# Reading a Nanobody Interface, Mutation by Mutation

Our starting design is a nanobody lying across strands and neighbouring loops of an Imm33-like domain-containing protein from the Bacteroidota/Chlorobiota group. Every complex here is modelled, and every binding outcome is a prediction rather than a measurement.

Target: MNQEIKISRSDLIAKCDQYLNGEIKEKDFENYAWNLITEEHIDWEDDVISDIIYQWDSPEINFPITKQNIRLWKHQLETDEDLLVDYNLWNVHIDRQKKICEKYESKWNPINKKLKVGIGSDLNADPIHGLRHPEEKGITGWYIWTGEYSESEDFFQPMCAEHLLQIRPELIKYFGLDVGYRFLIDKKEYEDVWFDEKLITTE

Starting nanobody: QWQLVESGGGLVQAGGSLRLSCTASGFTVSEYLMGWYRQTAGNEREWVAFIRGPRNILYADSVKGRFTISRDNAKNTVYLQMNSLKPEDTAVYYCAADESDTGRFSWGQGTPVTVSS

In silico complex, binder last:
């Protein structure tokens, strides 16, 4: 006899607590989520439950399974308030920034995500150029564009750096590179990063 | 002060080949990102290829496999070898040099390429 398996918020909260108490590991969340998604007769008590389970199944395209994120999902299960996007996507990129800095021998010099970057074109095109001038008040020094560079005063439009989480989050890993660094990338595998002392030399 | 002079354009039948050259003066090509763009009448310039070093070469999808960018540092010259040319490759081809301190390009005057069907 096929009975519906009911999955409640309490079931997910219990799983969160097992992780936070050190009883299970990150992979156990993926396995738990996969087993539930493949069940023929699951009754999700509400959509928040299923949305979270699908995120736990695919952390590589959602949010990583960490103690911080599990606390935020538990908060969402208890209150309906979703803080994952606002809190976590930038912080996830900090580790990626450190890896890029190590790879290209730059000191890690992060920006304040609330400050402005200059955006000079449609960032959905390839290739993307980036360069970092010294920081000025309210401005990170980062300038990002695709296509032909223009000297027009209106070519670069200011944007808070954290807004890139919604447009091109793969760029954020480069924002830890020190002043004087440049990059050229595409949407596939091309990555070129180099230091250009001319960016920090007084005119 | 920076100058870029393109040459090698012309008329060629579809399926043919051309080699464009870009000779620089006033700066050393090996110290900068160099590239090729192309433009048809009434349109924005289209990126074709970039080179910064022997392992730092990137092509637009529309030319990958058919075009090869290279440079000869002793001659201070960048090349674009264009093979298997198609009528849609018809354009004025421009050499570009990245002026590192601003991200601005210096441009040559362009060399026209016409590919007949």
């Amino acid at each position: 006899m096929n009975q519906e398996i009911k999955i409640s918020r309490s079931d997910l909260i219990a799983k969160c607590d097992q992780y936070l108490n050190g009883e299970i590991k990150e992979k156990d969340f993926e396995n738990y989520a996969w087993n539930l998604i493949t069940e023929e007769h699951i009754d999700w008590e509400d959509d928040v439950i299923s949305d979270i389970i699908y995120q736990w199944d695919s952390p590589e395209i959602n949010f990583p399974i960490t103690k911080q994120n599990i606390r935020l999902w538990k908060h969402q299960l208890e209150t309906d308030e979703d803080l994952l996007v606002d809190y976590n996507l930038w912080n996830v990129h900090i580790d990626r920034q450190k890896k890029i800095c190590e790879k290209y021998e730059s000191k890690w010099n992060p920006i304040n995500k609330k400050l402005k970057v200059g955006i000079g074109s449609d960032l959905n095109a390839d290739p993307i150029h980036g360069l970092r001038h010294p920081e000025e008040k309210g401005i990170t020094g980062w300038y990002i564009w695709t296509g032909e560079y223009s000297e027009s005063e209106d070519f670069f439009q200011p944007m808070c750096a954290e807004h890139l989480l919604q447009i091109r989050p793969e760029l954020i890993k480069y924002f830890g590179l020190d002043v004087g660094y440049r990059f050229l990338i595409d949407k596939k595998e091309y990555e070129d990063v180099w230091f250009d002392e001319k960016l920090i030399t007084t005119e | 002060q920076w100058q870029l002079v393109e040459s090698g354009g012309g008329l060629v039948q579809a399926g043919g080949s051309l080699r464009l050259s870009c000779t620089a003066s006033g700066f050393t090509v090996s110290e900068y990102l160099m590239g090729w763009y192309r433009q048809t009448a009434g349109n924005e310039r289209e990126w074709v290829a970039f080179i910064r070093g022997p392992r730092n070469i990137l092509y637009a999808d529309s030319v990958k496999g058919r075009f090869t960018i290279s440079r000869d540092n002793a001659k201070n010259t960048v090349y674009l070898q264009m093979n298997s040319l198609k009528p849609e490759d018809t354009a004025v081809y421009y050499c570009a040099a990245d002026e590192s301190d601003t991200g601005r390009f210096s441009w040559g005057q362009g060399t026209p390429v016409t590919v007949s069907s």

Numbering is sequential along each chain, with no antibody scheme. The binder's CDR2 sets F50 and L58 against target P127, and R52 and N56 against target D192. Its CDR3 reaches target Y149, E151, R182, D196 and K198. CDR1 touches target L184 and K198, while the framework forms salt bridges with target E148 and K188.

Each mutant is built from, and compared with, the best design so far, which we call the baseline.

## 1. R104Y

Binder R104, in CDR3, rests on target Y149 and forms a salt bridge with E151. Is predicted binding worse or better with R104Y?

Far worse. The mutant has no reliable placement on the target. A rigid, neutral ring is probably a poor substitute for arginine's flexible, charged arm.

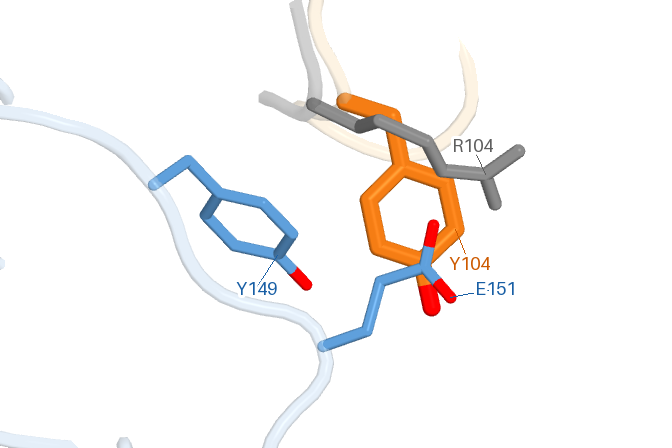
R104Y beside target Y149 and E151, with the old side chain gray, the new one orange and target residues blue. Only one of the repeated predictions is pictured each time, with dashes for its possible hydrogen bonds; the text counts only contacts that most of the models share.

## 2. N56V

In CDR2, binder N56 sits against target D192 and hydrogen-bonds to it. Tell me plainly: does N56V help or harm?

It harms predicted binding severely, leaving the pose uncertain. Valine's side chain cannot donate a hydrogen bond, which may deprive the target's carboxylate of a partner.

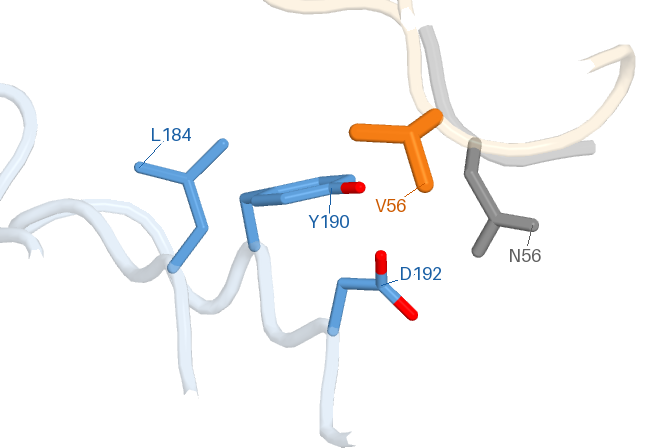
N56V with target L184, Y190 and D192.

## 3. D101P

Binder D101, in CDR3, only grazes target H133, K198 and L199. Does D101P compromise binding relative to the baseline?

No, it is a predicted improvement, and we carry it forward. P101 packs against target L199 and makes a backbone hydrogen bond to H133; binder L58 also gains contact with target L184. Proline plausibly holds the loop in a shape that suits this surface.

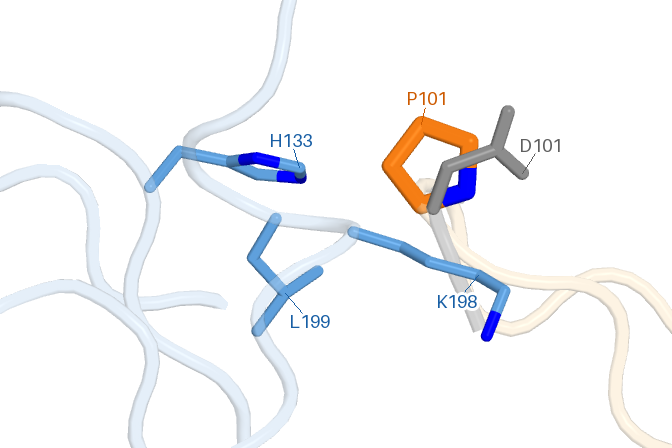
D101P with target H133, K198 and L199.

## 4. R52E

Binder R52, in CDR2, forms a salt bridge with target D192 and lies against W194. May I ask whether R52E is bad news?

Yes, very bad news for predicted binding. No dependable pose emerges, probably because the mutation turns attraction to target D192 into repulsion.

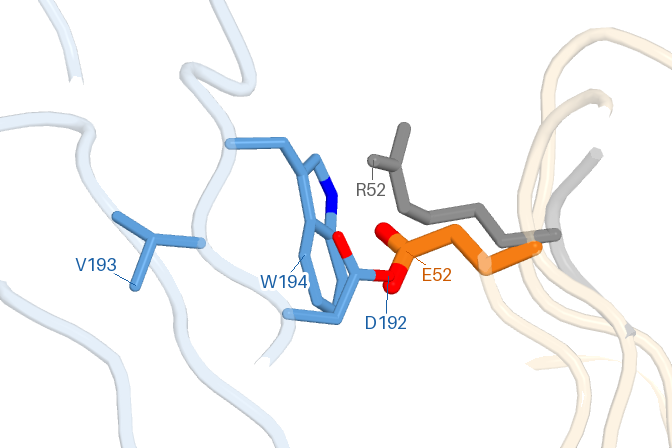
R52E laid onto the baseline pose, with target D192, V193 and W194.

## 5. L58P

Binder L58, in CDR2, nestles among target P127, L184 and Y190. What is the predicted effect of L58P?

Negative, and strongly so. P58 keeps only target Y190. Binder N56 trades its hold on target D192 for contact with Y190, and binder P101 picks up target K198. Proline seems to lack leucine's reach and may also distort CDR2.

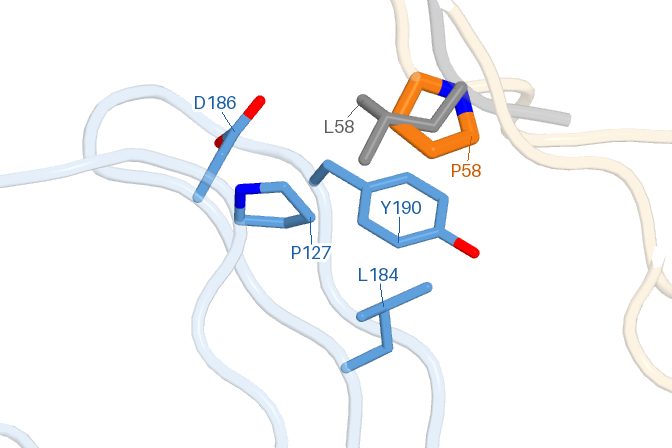
L58P with target P127, L184, D186 and Y190.

## 6. N56Y

Return to binder N56 and its hydrogen bond with target D192. Does N56Y retain, exceed or fall short of the baseline's binding?

It is predicted to fall far short, with no convincing pose. Tyrosine can donate a hydrogen bond, but from much farther out. Together with valine, it suggests that this position needs both small size and polarity.

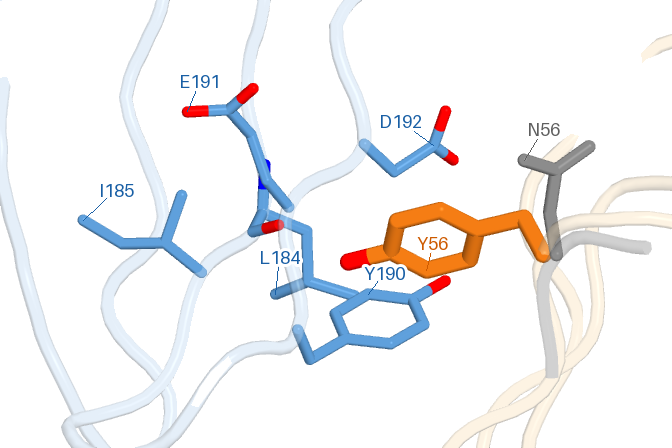
N56Y laid onto the baseline pose, with target L184, I185, Y190, E191 and D192.

## 7. T102S

In the current baseline, binder T102 of CDR3 merely brushes target L131, W145 and Y149. Is binding worse or better with T102S?

Neither; the prediction is about the same, and threonine stays. Serine still skims target L131 and Y149, so the missing methyl group apparently contributes little.

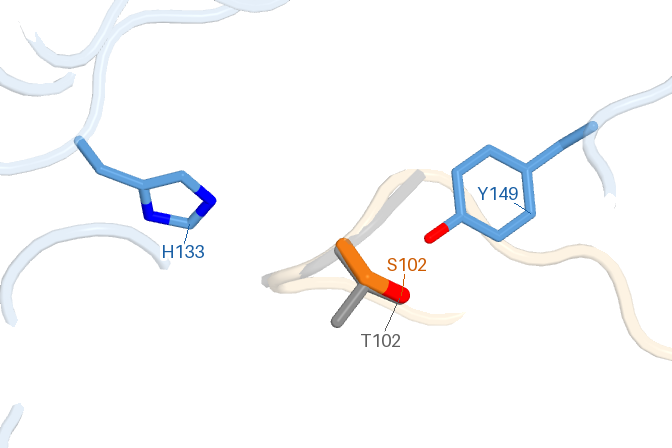
T102S with target H133 and Y149.

## 8. R104E

Binder R104 still leans on target Y149 and pairs with E151. Plainly, does R104E help or harm?

It harms modelled binding. E104 finds no lasting contact, the pose shifts, and binder S100 loses target D196 and K198, although binder P101 gains target L131. Losing arginine's contacts and facing a like charge at target E151 probably both contribute.

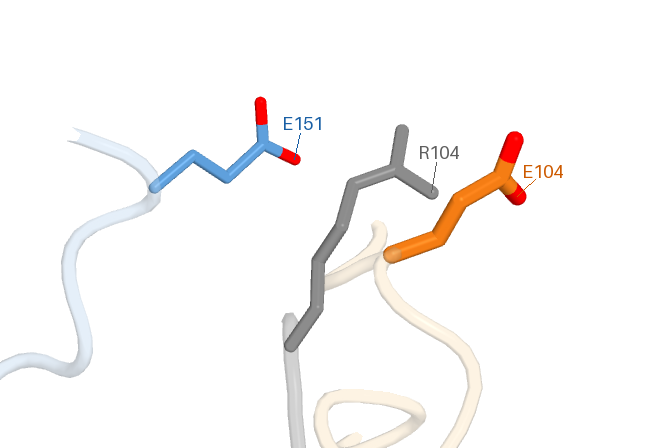
R104E beside target E151, with the old binder laid onto the new pose.

## 9. D98A

Binder D98, in CDR3, forms a salt bridge with target R182. Does D98A compromise binding?

No, predicted binding improves, and D98A joins D101P in the baseline. Alanine hardly reaches target R182, but binder T102 now hydrogen-bonds to that arginine through its backbone and packs against target Y149. Binder R52 adds packing on target D192, while binder Y32 and L58 lose packing on target K198 and L184, respectively. Removing the aspartate may let the loop settle more comfortably: a salt bridge need not be a net benefit.

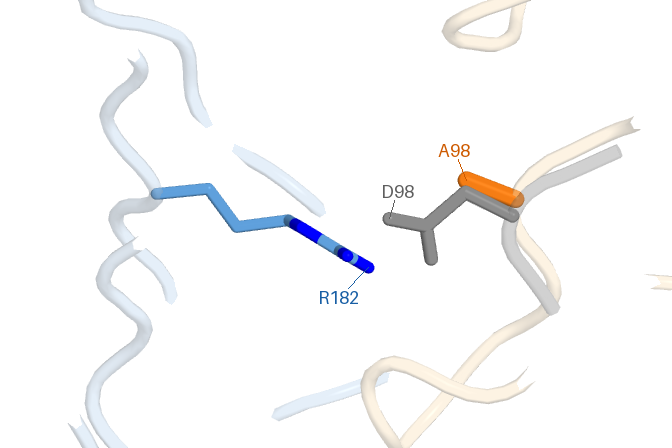
D98A with target R182.

## 10. L58W

Binder L58 now rests on target P127 and Y190. Would you say L58W is bad news?

Yes, predicted binding is far worse, and the binder cannot be placed with confidence. Tryptophan is hydrophobic too, but probably too bulky for the space leucine fills.

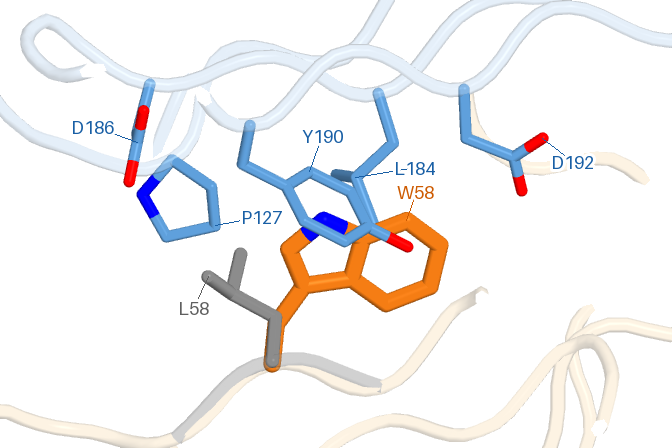
L58W laid onto the baseline pose, with target P127, L184, D186, Y190 and D192.

## 11. G103W

Binder G103, in CDR3, makes only glancing contact with target L131, W145, Y149 and R182. What, is the expected effect of G103W?

Negative. Tryptophan packs against target Y143, W145, Y149 and F156, but binder T102 loses its packing on target Y149 and its backbone bond to R182. Accommodating so large a ring may cost the loop more than the new contacts return.

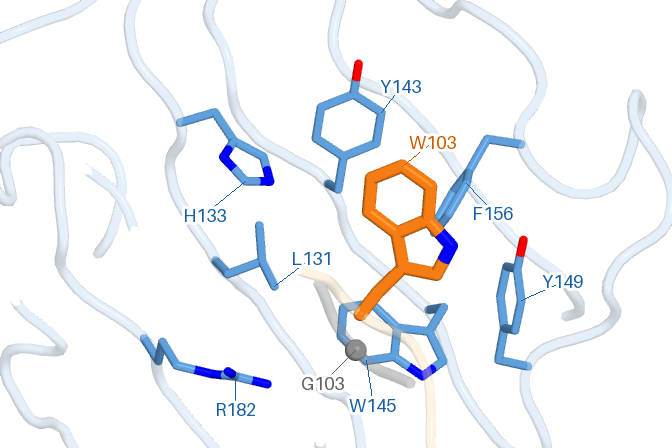
G103W with target L131, H133, Y143, W145, Y149, F156 and R182.

## 12. S100W

Binder S100, in CDR3, hydrogen-bonds to target D196 and sits against K198. Does S100W retain, exceed or fall short of the baseline?

Its predicted binding falls far short, with no trustworthy pose. Tryptophan removes the hydroxyl and likely crowds a site suited to a small polar residue.

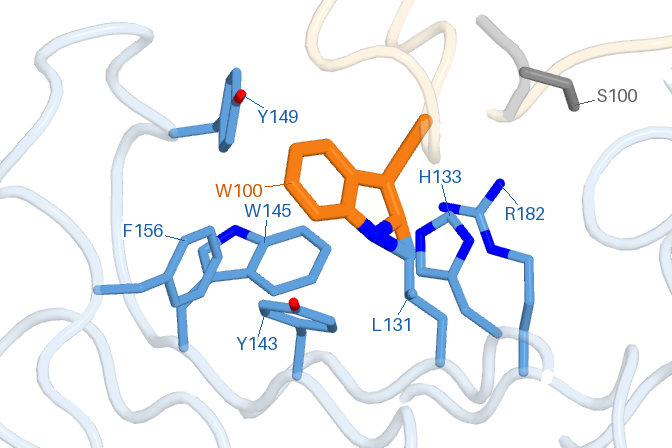
S100W with target L131, H133, Y143, W145, Y149, F156 and R182.

## 13. E99Q

In this baseline, the backbone of binder E99, in CDR3, hydrogen-bonds to target R182. Is computed binding worse or better with E99Q?

Far worse. Q99 scarcely touches target R182, which bonds to binder S100 instead. Glutamate's charge may help position the arginine, but these contacts do not explain so large a loss.

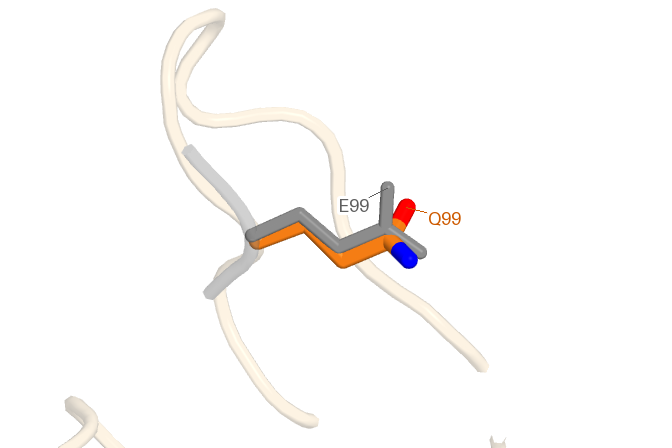
E99Q, with no target residue close enough to draw.

## 14. R104Y

With D101P and D98A in place, binder R104 lies on target Y149 without the E151 salt bridge. Tell me, does R104Y help or harm here?

It greatly harms predicted binding, again leaving no reliable pose. The salt bridge therefore cannot be the whole explanation; arginine's shape or overall charge probably matters too.

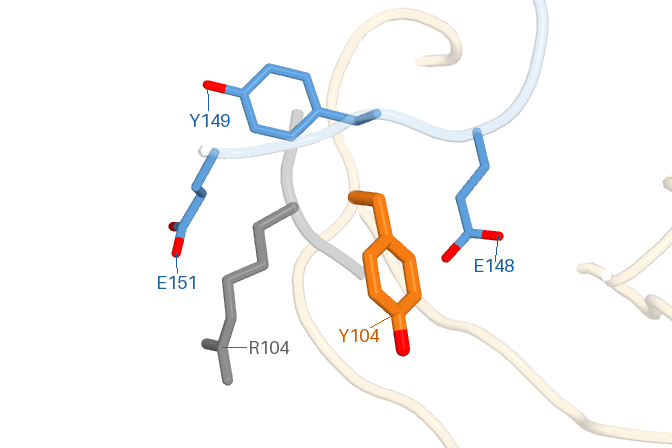
R104Y laid onto the baseline pose, with target E148, Y149 and E151.

## 15. F50L

Binder F50, in CDR2, covers target P127, H129 and L184. Does F50L compromise binding?

Yes, it is predicted to. Leucine keeps only target L184. Binder W47 gains contacts with target D126, and binder L58 with target L184, but binder T102 loses its hold on target Y149 and R182. The broad phenyl ring seems to span this patch better.

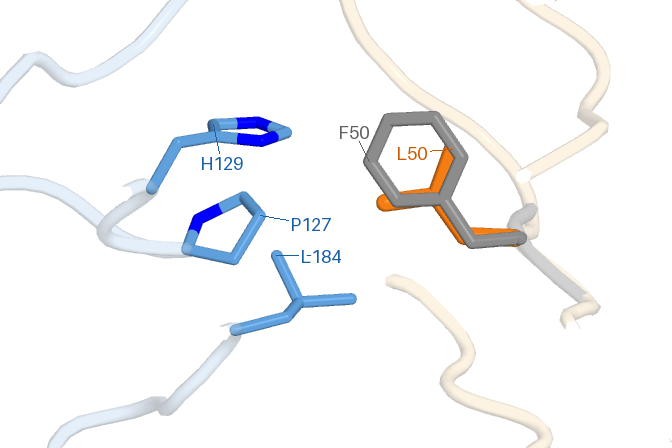
F50L with target P127, H129 and L184.

## 16. L58V

Consider binder L58 again, against target P127 and Y190. If you don't mind my asking, is L58V bad news?

Yes, predicted binding drops sharply. Valine keeps target Y190 but loses P127. Binder T102 loses its bond to target R182, while binder W47 gains packing on target D126. With proline and valine apparently too short and tryptophan too large, leucine looks well matched.

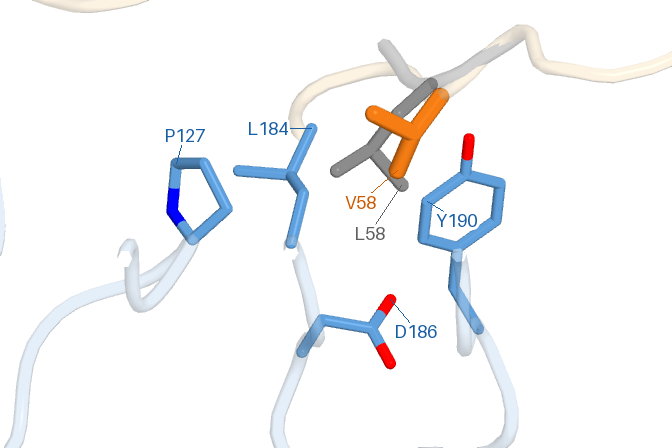
L58V with target P127, L184, D186 and Y190.

## 17. G103P

Binder G103 still only skims target L131, W145, Y149 and R182. What is the predicted effect of G103P?

Positive, and the mutation is kept. Proline settles against target W145, Y149 and F156. Binder T102 loses the same contacts as with G103W, so that loss cannot explain the difference. More likely, the compact ring fills this aromatic patch without crowding it, while stiffening the loop.

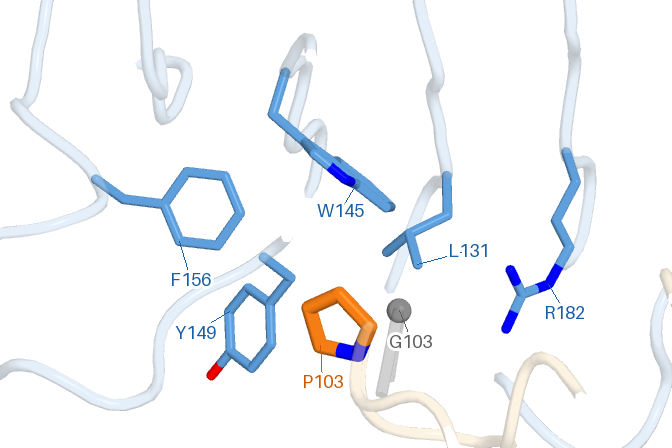
G103P with target L131, W145, Y149, F156 and R182.

## What does this target want?

The best design is D98A+D101P+G103P, with a confidently modelled interface and far better predicted binding than the start.

Final nanobody: QWQLVESGGGLVQAGGSLRLSCTASGFTVSEYLMGWYRQTAGNEREWVAFIRGPRNILYADSVKGRFTISRDNAKNTVYLQMNSLKPEDTAVYYCAAAESPTPRFSWGQGTPVTVSS

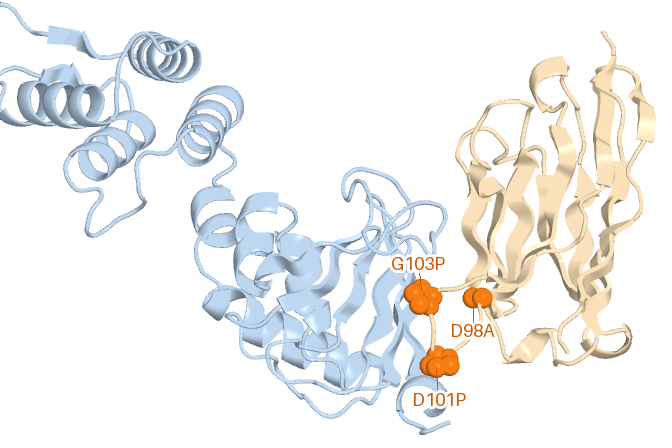
The final complex, with the target pale blue, the binder pale orange and the side chains of D98A+D101P+G103P as orange spheres.

In the binder's CDR2, the predictions favor closely fitted hydrophobic side chains: aromatic F50 over target P127, H129 and L184, and leucine at 58 reaching target P127 and Y190. Facing target D192, they favor the binder's positive R52 and small, polar N56.

In CDR3, they favor compact residues: alanine at 98, proline at 101 beside target H133 and L199, and proline at 103 against target W145, Y149 and F156. They also favor keeping binder E99 near target R182, binder S100 at target D196, and binder R104 by target Y149 and E151. Binder position 102 tolerates serine in the background tested.

The predictions disfavor acidic residues at binder positions 52 and 104, large aromatics at 56, 58, 100, 103 and 104, smaller side chains at 50 and 58, valine at 56, and glutamine at 99. Across this surface, they reward a close fit more than added bulk.